# Designing a minibinder against a DUF1249 protein

The target is a DUF1249 domain-containing protein from Alteromonadaceae.

Target sequence: MHKKNPIKRKYVPHLPSLLAMGEHNYGKLMMLLPEVDEVNLQYEFSINETLTYRIVIKDAARYTTTVDIAQVAKNLPKFLLPSLTVRLYHDVRSAEVLAAQNIGRIKASYDYPNLHMHQKNEKFMVNVFLTEWLTFCMQHQP

Starting minibinder: GLDEWLRRVREAFEADKSARGNLEAVVRNARFIFEMVFILGEPLSEEEKREARRKFEALLRELEERKEELEREQ

A model of the two together, with the target as the first chain:
């Protein structure tokens, strides 16, 4: 008898799991943001005395909402405070990370059927980071 | 670029008088930004990614050693 170690602890699942992460993160964002239609609406989730996540509506269209999610912390310089730009696609109920730190576009819009295996790991990690942030926010809803 | 950003991370760590209390946050945030901006945000070859990771991990080891030095000075 043999067994295959199908997924190592570091290795993330294949393309269908990437789609599921987008749907999960969409759901989390919609639970955190009761209103997504007004540009410049701001939501804050204080995790502890020194760390807050701030979510700002940057753009709102009929089928999409774009938000900036950023850490605000007193004990770190600004260039070490992470930020993500995320687009919500309401028609397909999915979330996509568009950029980090407001520089460079993350190529998260790969055609999922054609995604190469080594690139899957990197793109999956983007969604894992976003999920972690949103989970913290949900645990600290005002 | 990457080399300048790594220098800024080192300088921020050195400037913080409570560096031991901040190292975990510095490392966590720096790793996040490194992956998002320099690995995923740029069209790097696999060889370039490997070199970038080597530089980043070297910095993290340096910061950990520096933290241990500061704790011994207390």
């Amino acid at each position: 008898m043999h067994k295959k170690n199908p997924i190592k602890r570091k290795y993330v699942p294949h393309l269908p799991s990437l789609l599921a992460m987008g749907e999960h993160n969409y759901g989390k964002l919609m639970m955190l943001l009761p209103e997504v239609d007004e540009v410049n609406l701001q939501y804050e989730f204080s995790i502890n005395e020194t760390l807050t996540y701030r979510i700002v509506i940057k753009d709102a269209a009929r089928y999409t909402t774009t938000v900036d999610i950023a850490q605000v912390a007193k004990n770190l310089p600004k260039f070490l405070l992470p930020s993500l730009t995320v687009r919500l696609y309401h028609d397909v109920r999915s979330a996509e990370v568009l950029a980090a730190q407001n520089i460079g576009r993350i190529k998260a819009s790969y055609d999922y059927p054609n995604l190469h295996m080594h690139q899957k790991n990197e793109k999956f990690m983007v969604n894992v980071f976003l999920t972690e942030w949103l989970t913290f926010c949900m645990q600290h809803q005002p | 670029g990457l080399d300048e950003w790594l220098r800024r991370v080192r300088e921020a760590f050195e400037a913080d008088k409570s560096a031991r209390g901040n190292l975990e946050a510095v490392v966590r945030n720096a790793r996040f930004i490194f992956e998002m901006v320099f690995i995923l945000g740029e069209p790097l070859s696999e060889e370039e990614k490997r070199e970038a990771r080597r530089k980043f991990e070297a910095l993290l080891r340096e910061l950990e050693e520096r933290k241990e030095e500061l704790e011994r000075e207390q």

Every structure and binding outcome here is a computer prediction, not a measurement.

## The second helix and its neighbours

If we introduce N22D+I33D, we see far looser predicted binding. In the starting design, our first template, the binder's I33 rests against target L80, P82 and Q101, while its N22 only grazes target N75. The variant has no reliable docked position. Burying a charge beside leucine and proline is probably costly, though we cannot separate the two edits.

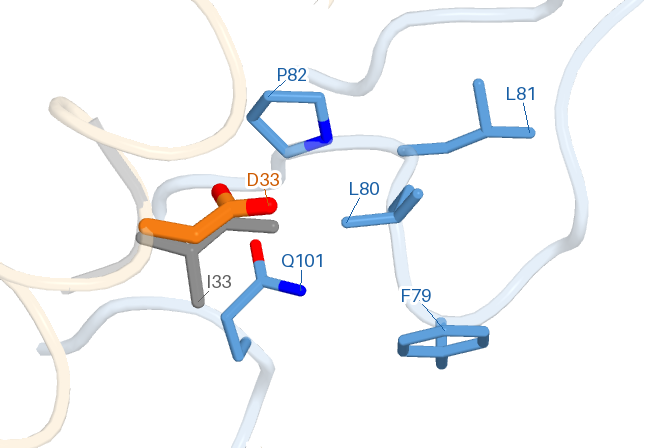
I33D, laid onto the earlier design's pose near target L80, P82 and Q101, with the old side chain gray, the new one orange and target residues blue. In every panel, a dashed line is a polar contact in that particular model; some don't hold up in repeat predictions, and the text doesn't count them.

Our model suggests that K17P has essentially no effect on recognition of the target. Neither lysine nor proline makes lasting contact with it. Proline often disrupts helices, but position 17 is at the start of the binder's second helix, where it is easier to accommodate. The template keeps K17.

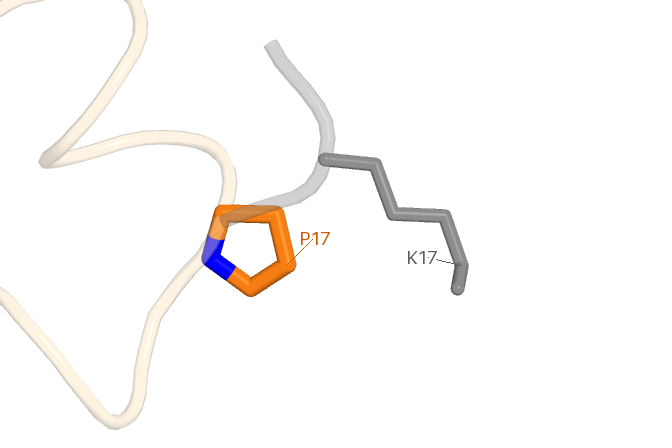
K17P, with no target residue close enough to be drawn.

If V9Y+L40R were made, binding would probably be severely compromised. The binder's V9, in the first helix, brushes target F79 and L80, and its L40, in the second, lies against target E122. Arginine might seem a natural partner for that glutamate, yet the model cannot place this variant with confidence. Both edits add bulk, and either could be responsible.

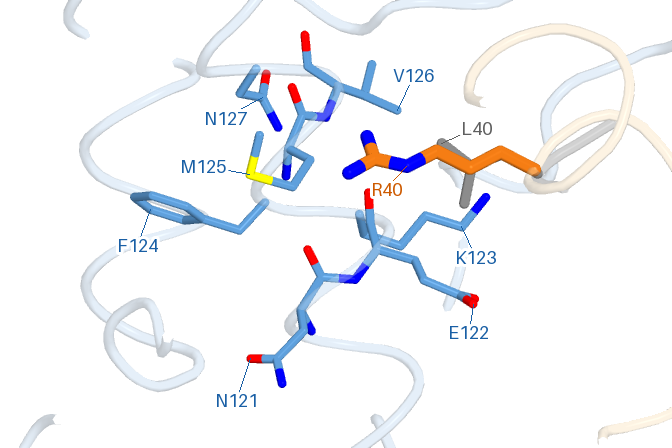
L40R, laid onto the earlier design's pose near target E122, M125 and V126.

## Around target F79, L80 and E122

The predicted outcome of R8I is a loss in target engagement. Both side chains lean on target F79 from the first helix, but the binder shifts. Its N22 gains a hydrogen bond to target T50, and its F32 and I33 trade target L84, W133 and Q101 for V126 and I103. Arginine's long, charged side chain may suit an aromatic ring better than a short, branched one does.

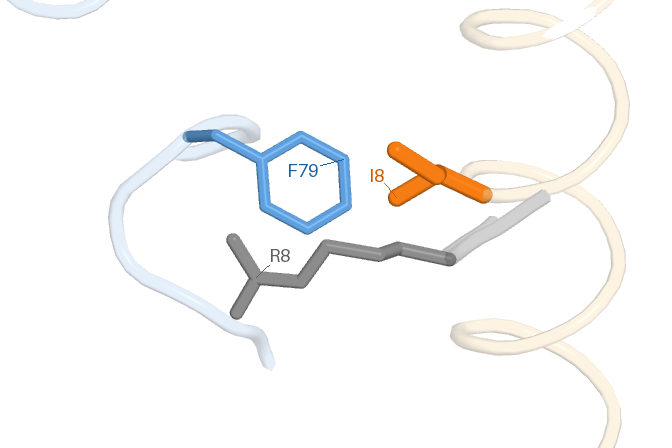
R8I beside target F79.

Carrying I39V, the binder forms a predicted interaction that roughly matches the template's. I39, on the second helix, only skims target E122, and the shorter valine makes no lasting contact. So marginal a touch apparently contributes little, and the template is unchanged.

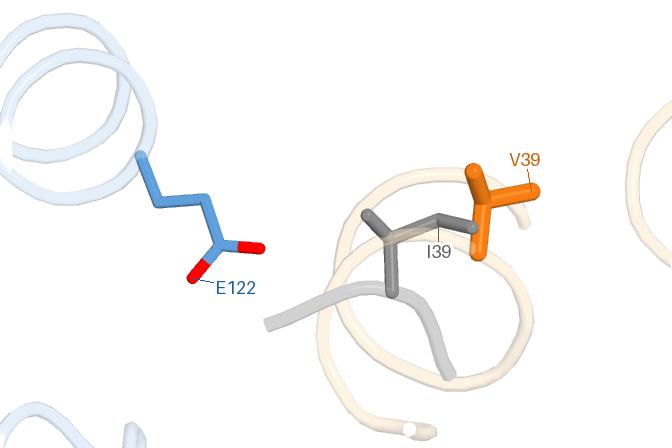
I39V near target E122.

If we introduce A30Y, predicted binding becomes looser. Alanine, midway along the second helix, scarcely reaches target L80, whereas tyrosine presses against it. But the binder moves, and its N29 loses a hydrogen bond to the L80 backbone. The ring seems to buy its new contact at the expense of a more useful one.

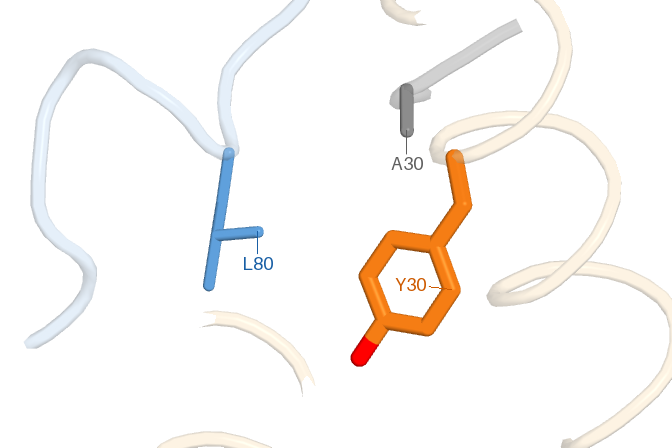
A30Y beside target L80.

Our model suggests that L40A enhances recognition of the target. Alanine still meets target E122, and the binder settles into a new position. Its N22 now hydrogen-bonds to target N48 and T50, and its D16 rests on target N75, while its F32 leaves target L84 and W133 and its I33 leaves Q101.

A smaller residue at this end of the helix may let the other end seat better. R8I gave up the same contacts with the opposite result, so those departures alone explain little. This variant becomes the template.

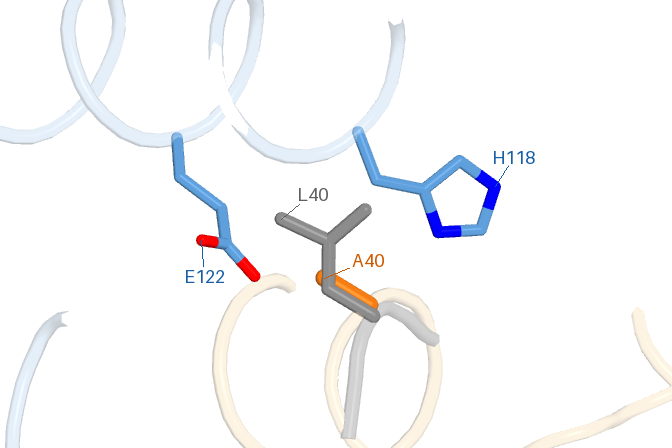
L40A near target H118 and E122, with the old binder laid onto the new pose.

## The first and third helices

If E64R were made, binding would probably be about the same. This position on the third helix makes no sustained contact with the target as either glutamate or arginine, which likely explains why reversing its charge matters so little. We keep E64.

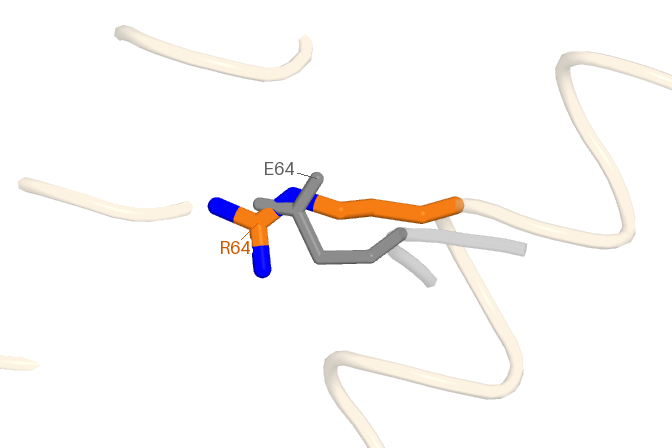
E64R, with no target residue within drawing range.

The predicted outcome of F13L is no real change in engagement. Neither side chain at this first-helix position holds on to the target. The binder's D16 loses its contact with target N75 at no evident cost, and the template stays as it is.

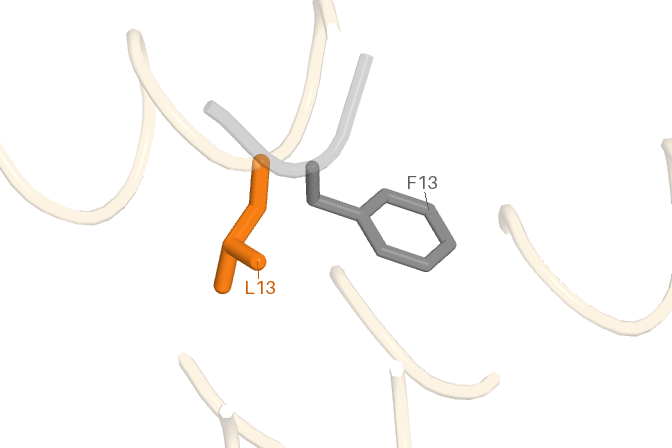
F13L, with no target residue near enough to show.

## The face toward target M125 and F129

Carrying F32Y, the binder forms a predicted interaction far weaker than the template's. Its F32 sits in a hydrophobic pocket lined by target A100, I103, V126 and F129. Tyrosine keeps F129 but moves over to E132 and W133, hydrogen-bonding to E132. The whole binder shifts, its M36 reaching target F129 and its N22 losing the bond to target N48. The hydroxyl probably needs a polar partner and draws the ring out of the pocket to find one.

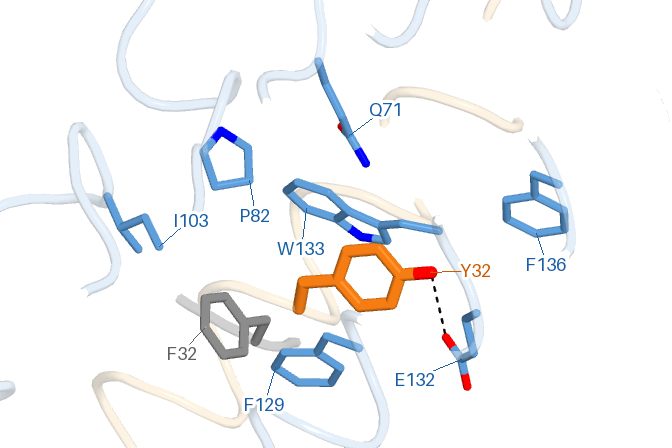
F32Y among target I103, F129, E132 and W133.

If we introduce E35W, we see looser predicted binding. The binder's glutamate, about a turn along from F32, lies against target M125. Tryptophan keeps that contact and adds target N121 and E122. The contacts do not explain the loss, though a large hydrophobic ring may be ill suited to these polar neighbours.

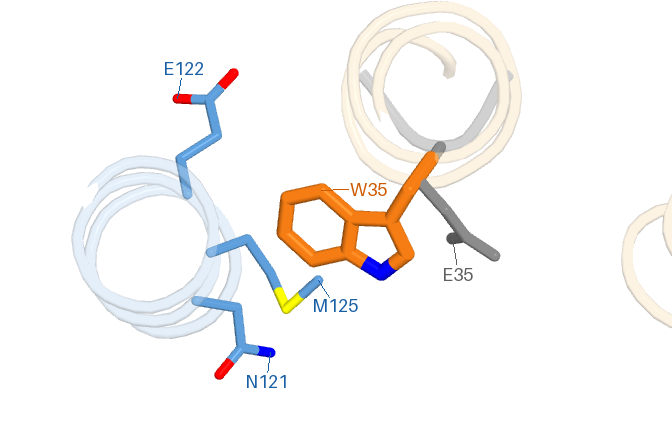
E35W beside target N121, E122 and M125.

## The ends of the second helix

Our model suggests that R20Y+E42R enhances recognition of the target. Position 20, early in the helix, makes no lasting contact before or after. In the loop beyond the helix, R42 just reaches target Y110, which E42 did not. Meanwhile, the binder's S18 backbone gains a hydrogen bond to target N75 as its D16 lets go of that residue. The benefit may be indirect, and neither edit can be credited alone. Both enter the template.

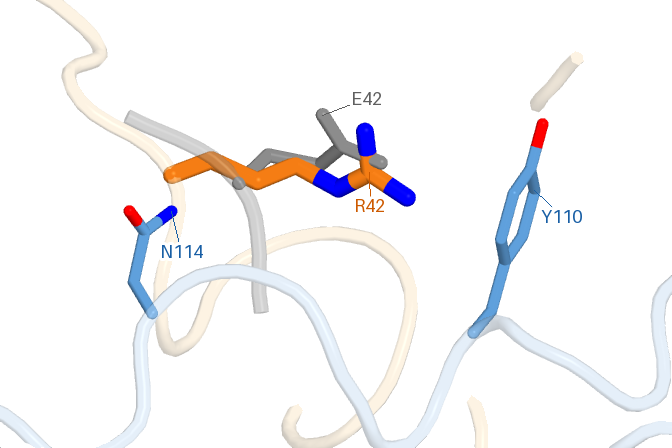
E42R near target Y110 and N114, with the old binder laid onto the new pose.

If A19D were made, binding would probably be badly compromised. The binder's alanine lightly touches target N75 and L76, whereas aspartate lies against target T50. Its D16 and F32 pick up target N75 and P82, but its S18 loses the bond to N75, and its N22 loses target N48 and L51. A larger side chain here, charged as well, seems to unsettle the surrounding hydrogen bonds.

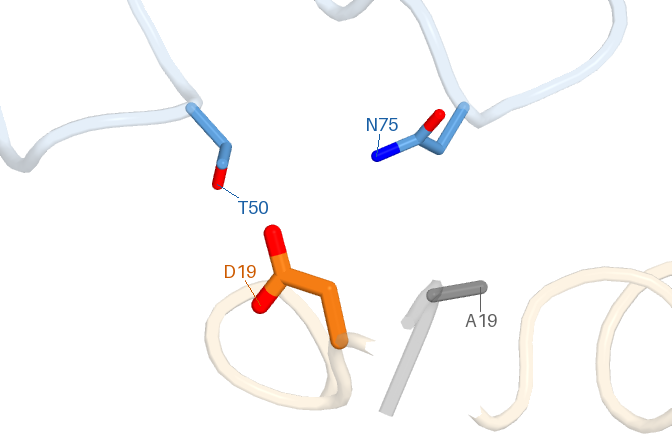
A19D near target T50 and N75, with the old binder laid onto the new pose.

The predicted outcome of A19L+N22Q is a large loss in engagement. The binder's N22 had hydrogen-bonded to target N48 and T50 and rested on L51, but the longer glutamine merely brushes target K74, N75 and L76. Leucine reaches target P77, while the binder's A12 loses P77 and its S18 loses the bond to N75. This corner appears to need short side chains, although the edits' separate effects are unknown.

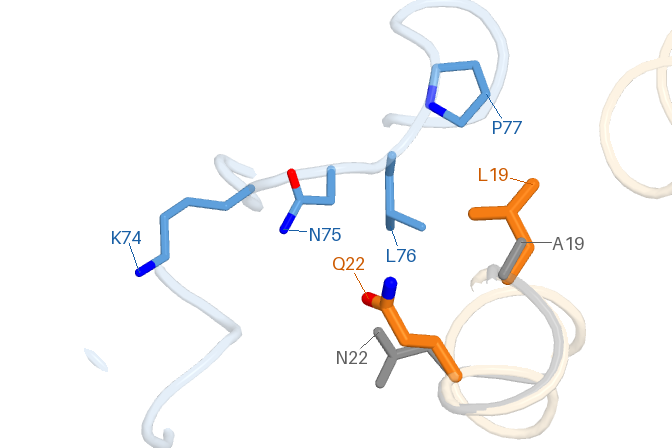
A19L+N22Q near target K74, N75, L76 and P77, with the old binder laid onto the new pose.

## The hydrophobic contacts and the core beside them

Carrying W5R, the binder forms a predicted interaction much weaker than the template's. Tryptophan on the first helix lies against target F79, and arginine finds no lasting contact. The binder's R8 also comes off F79, its S18 loses the bond to target N75, and its I33 slips from target I103 to Q101. The broad indole ring probably holds this helix against the target's loop.

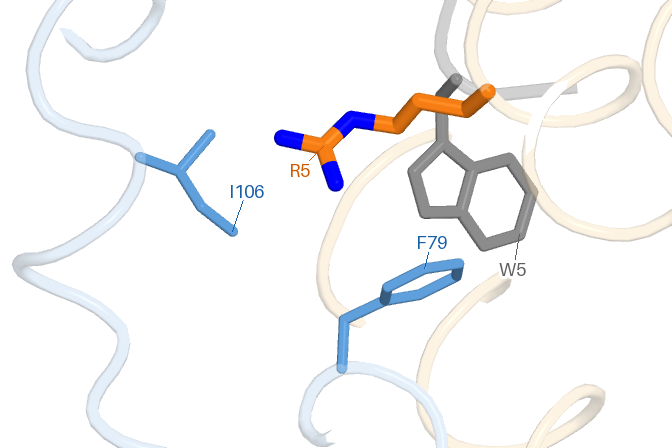
W5R near target F79 and I106.

If we introduce F32I, predicted binding is far looser. Isoleucine touches target M125 and F129 but gives up A100, I103 and V126. New contacts from the binder's V26 to target L80 and its M36 to target I103 do not make up for it. Being hydrophobic is apparently not enough, as the pocket seems to need the reach and flat shape of phenylalanine.

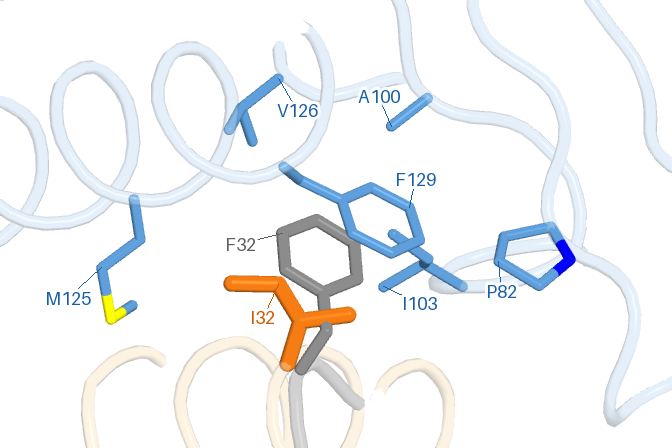
F32I among target A100, I103, M125, V126 and F129.

Our model suggests that F32A+A40S greatly hinders recognition of the target. A32 only grazes target I103, M125 and F129, and S40 loses alanine's light touch on target E122 and M125. The binder's R28 gains a salt bridge to target E132, which is not enough to compensate. An emptied pocket would fit the other results at position 32, but serine may contribute too.

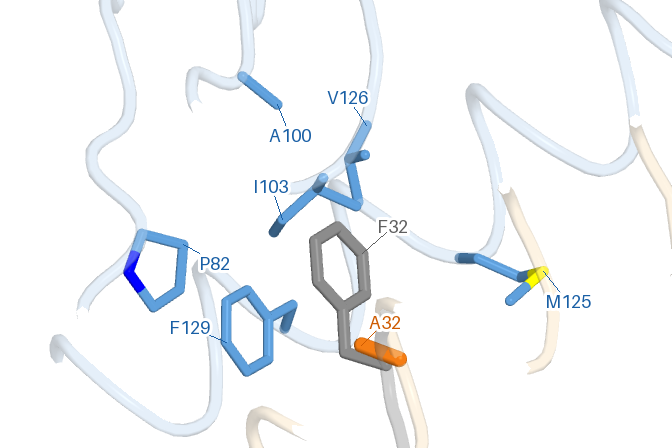
F32A among target A100, I103, M125, V126 and F129.

If V26F were made, binding would probably be heavily compromised. The binder's valine sits against target L76, and phenylalanine extends to L80 as well. However, the binder's N22, a turn away, loses target N48 and L51, and its R8 ends up near the like-charged target R105. As with A30Y, extra bulk toward this loop appears to displace better interactions.

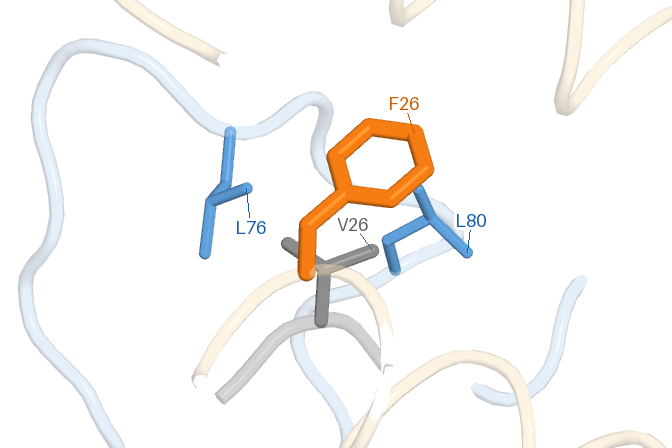
V26F beside target L76 and L80.

The predicted outcome of F13L, now on a template containing R20Y+E42R, is an improvement in engagement. Leucine itself still makes no lasting target contact, but the binder's A12 gains target F79, and its D16 and A19 settle against target N75. A smaller side chain may let the first two helices fit more snugly around the target's loop. The same edit was neutral earlier, so its value appears to depend on its surroundings. We carry it forward.

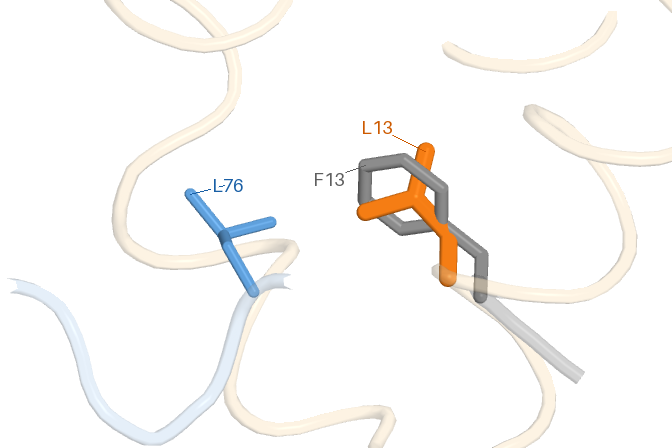
F13L near target L76.

## What this target wants

The best design overall carries F13L+R20Y+L40A+E42R. It is predicted to bind far better than the starting design, with a confidently modelled interface.

Final sequence: GLDEWLRRVREALEADKSAYGNLEAVVRNARFIFEMVFIAGRPLSEEEKREARRKFEALLRELEERKEELEREQ

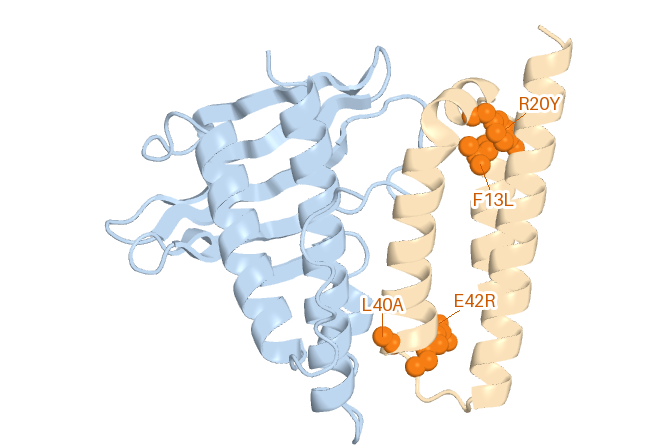
The final complex, with the target pale blue, the binder pale orange and side chains that differ from the start as orange spheres.

The predictions favor phenylalanine at binder position 32, filling the pocket formed by target P82, A100, I103, V126 and F129. The binder's nonpolar I33, M36 and V37 extend that surface across target I103, I106, M125 and V126. On the first helix, tryptophan at 5 and arginine at 8 are preferred against target F79.

Short polar side chains supply the modelled hydrogen bonds: binder S18 to target N75, binder N22 to target N48 and T50, and binder N29 to target Q71 and the L80 backbone. Small residues are favored close by, with alanine at binder positions 19 and 30 and valine at 26. Alanine also suits position 40, where it rests on target E122 and its backbone bonds to target H118. Leucine at 13 helps only in the template carrying Y20 and R42, while positions 17, 39 and 64 tolerate the edits tried.

The predictions argue against charge on the hydrophobic contacts, a hydroxyl or a smaller side chain at position 32, and added bulk at 19, 26, 30 or 35. On this target, they favor room for the binder to seat well over extra contact from a larger side chain.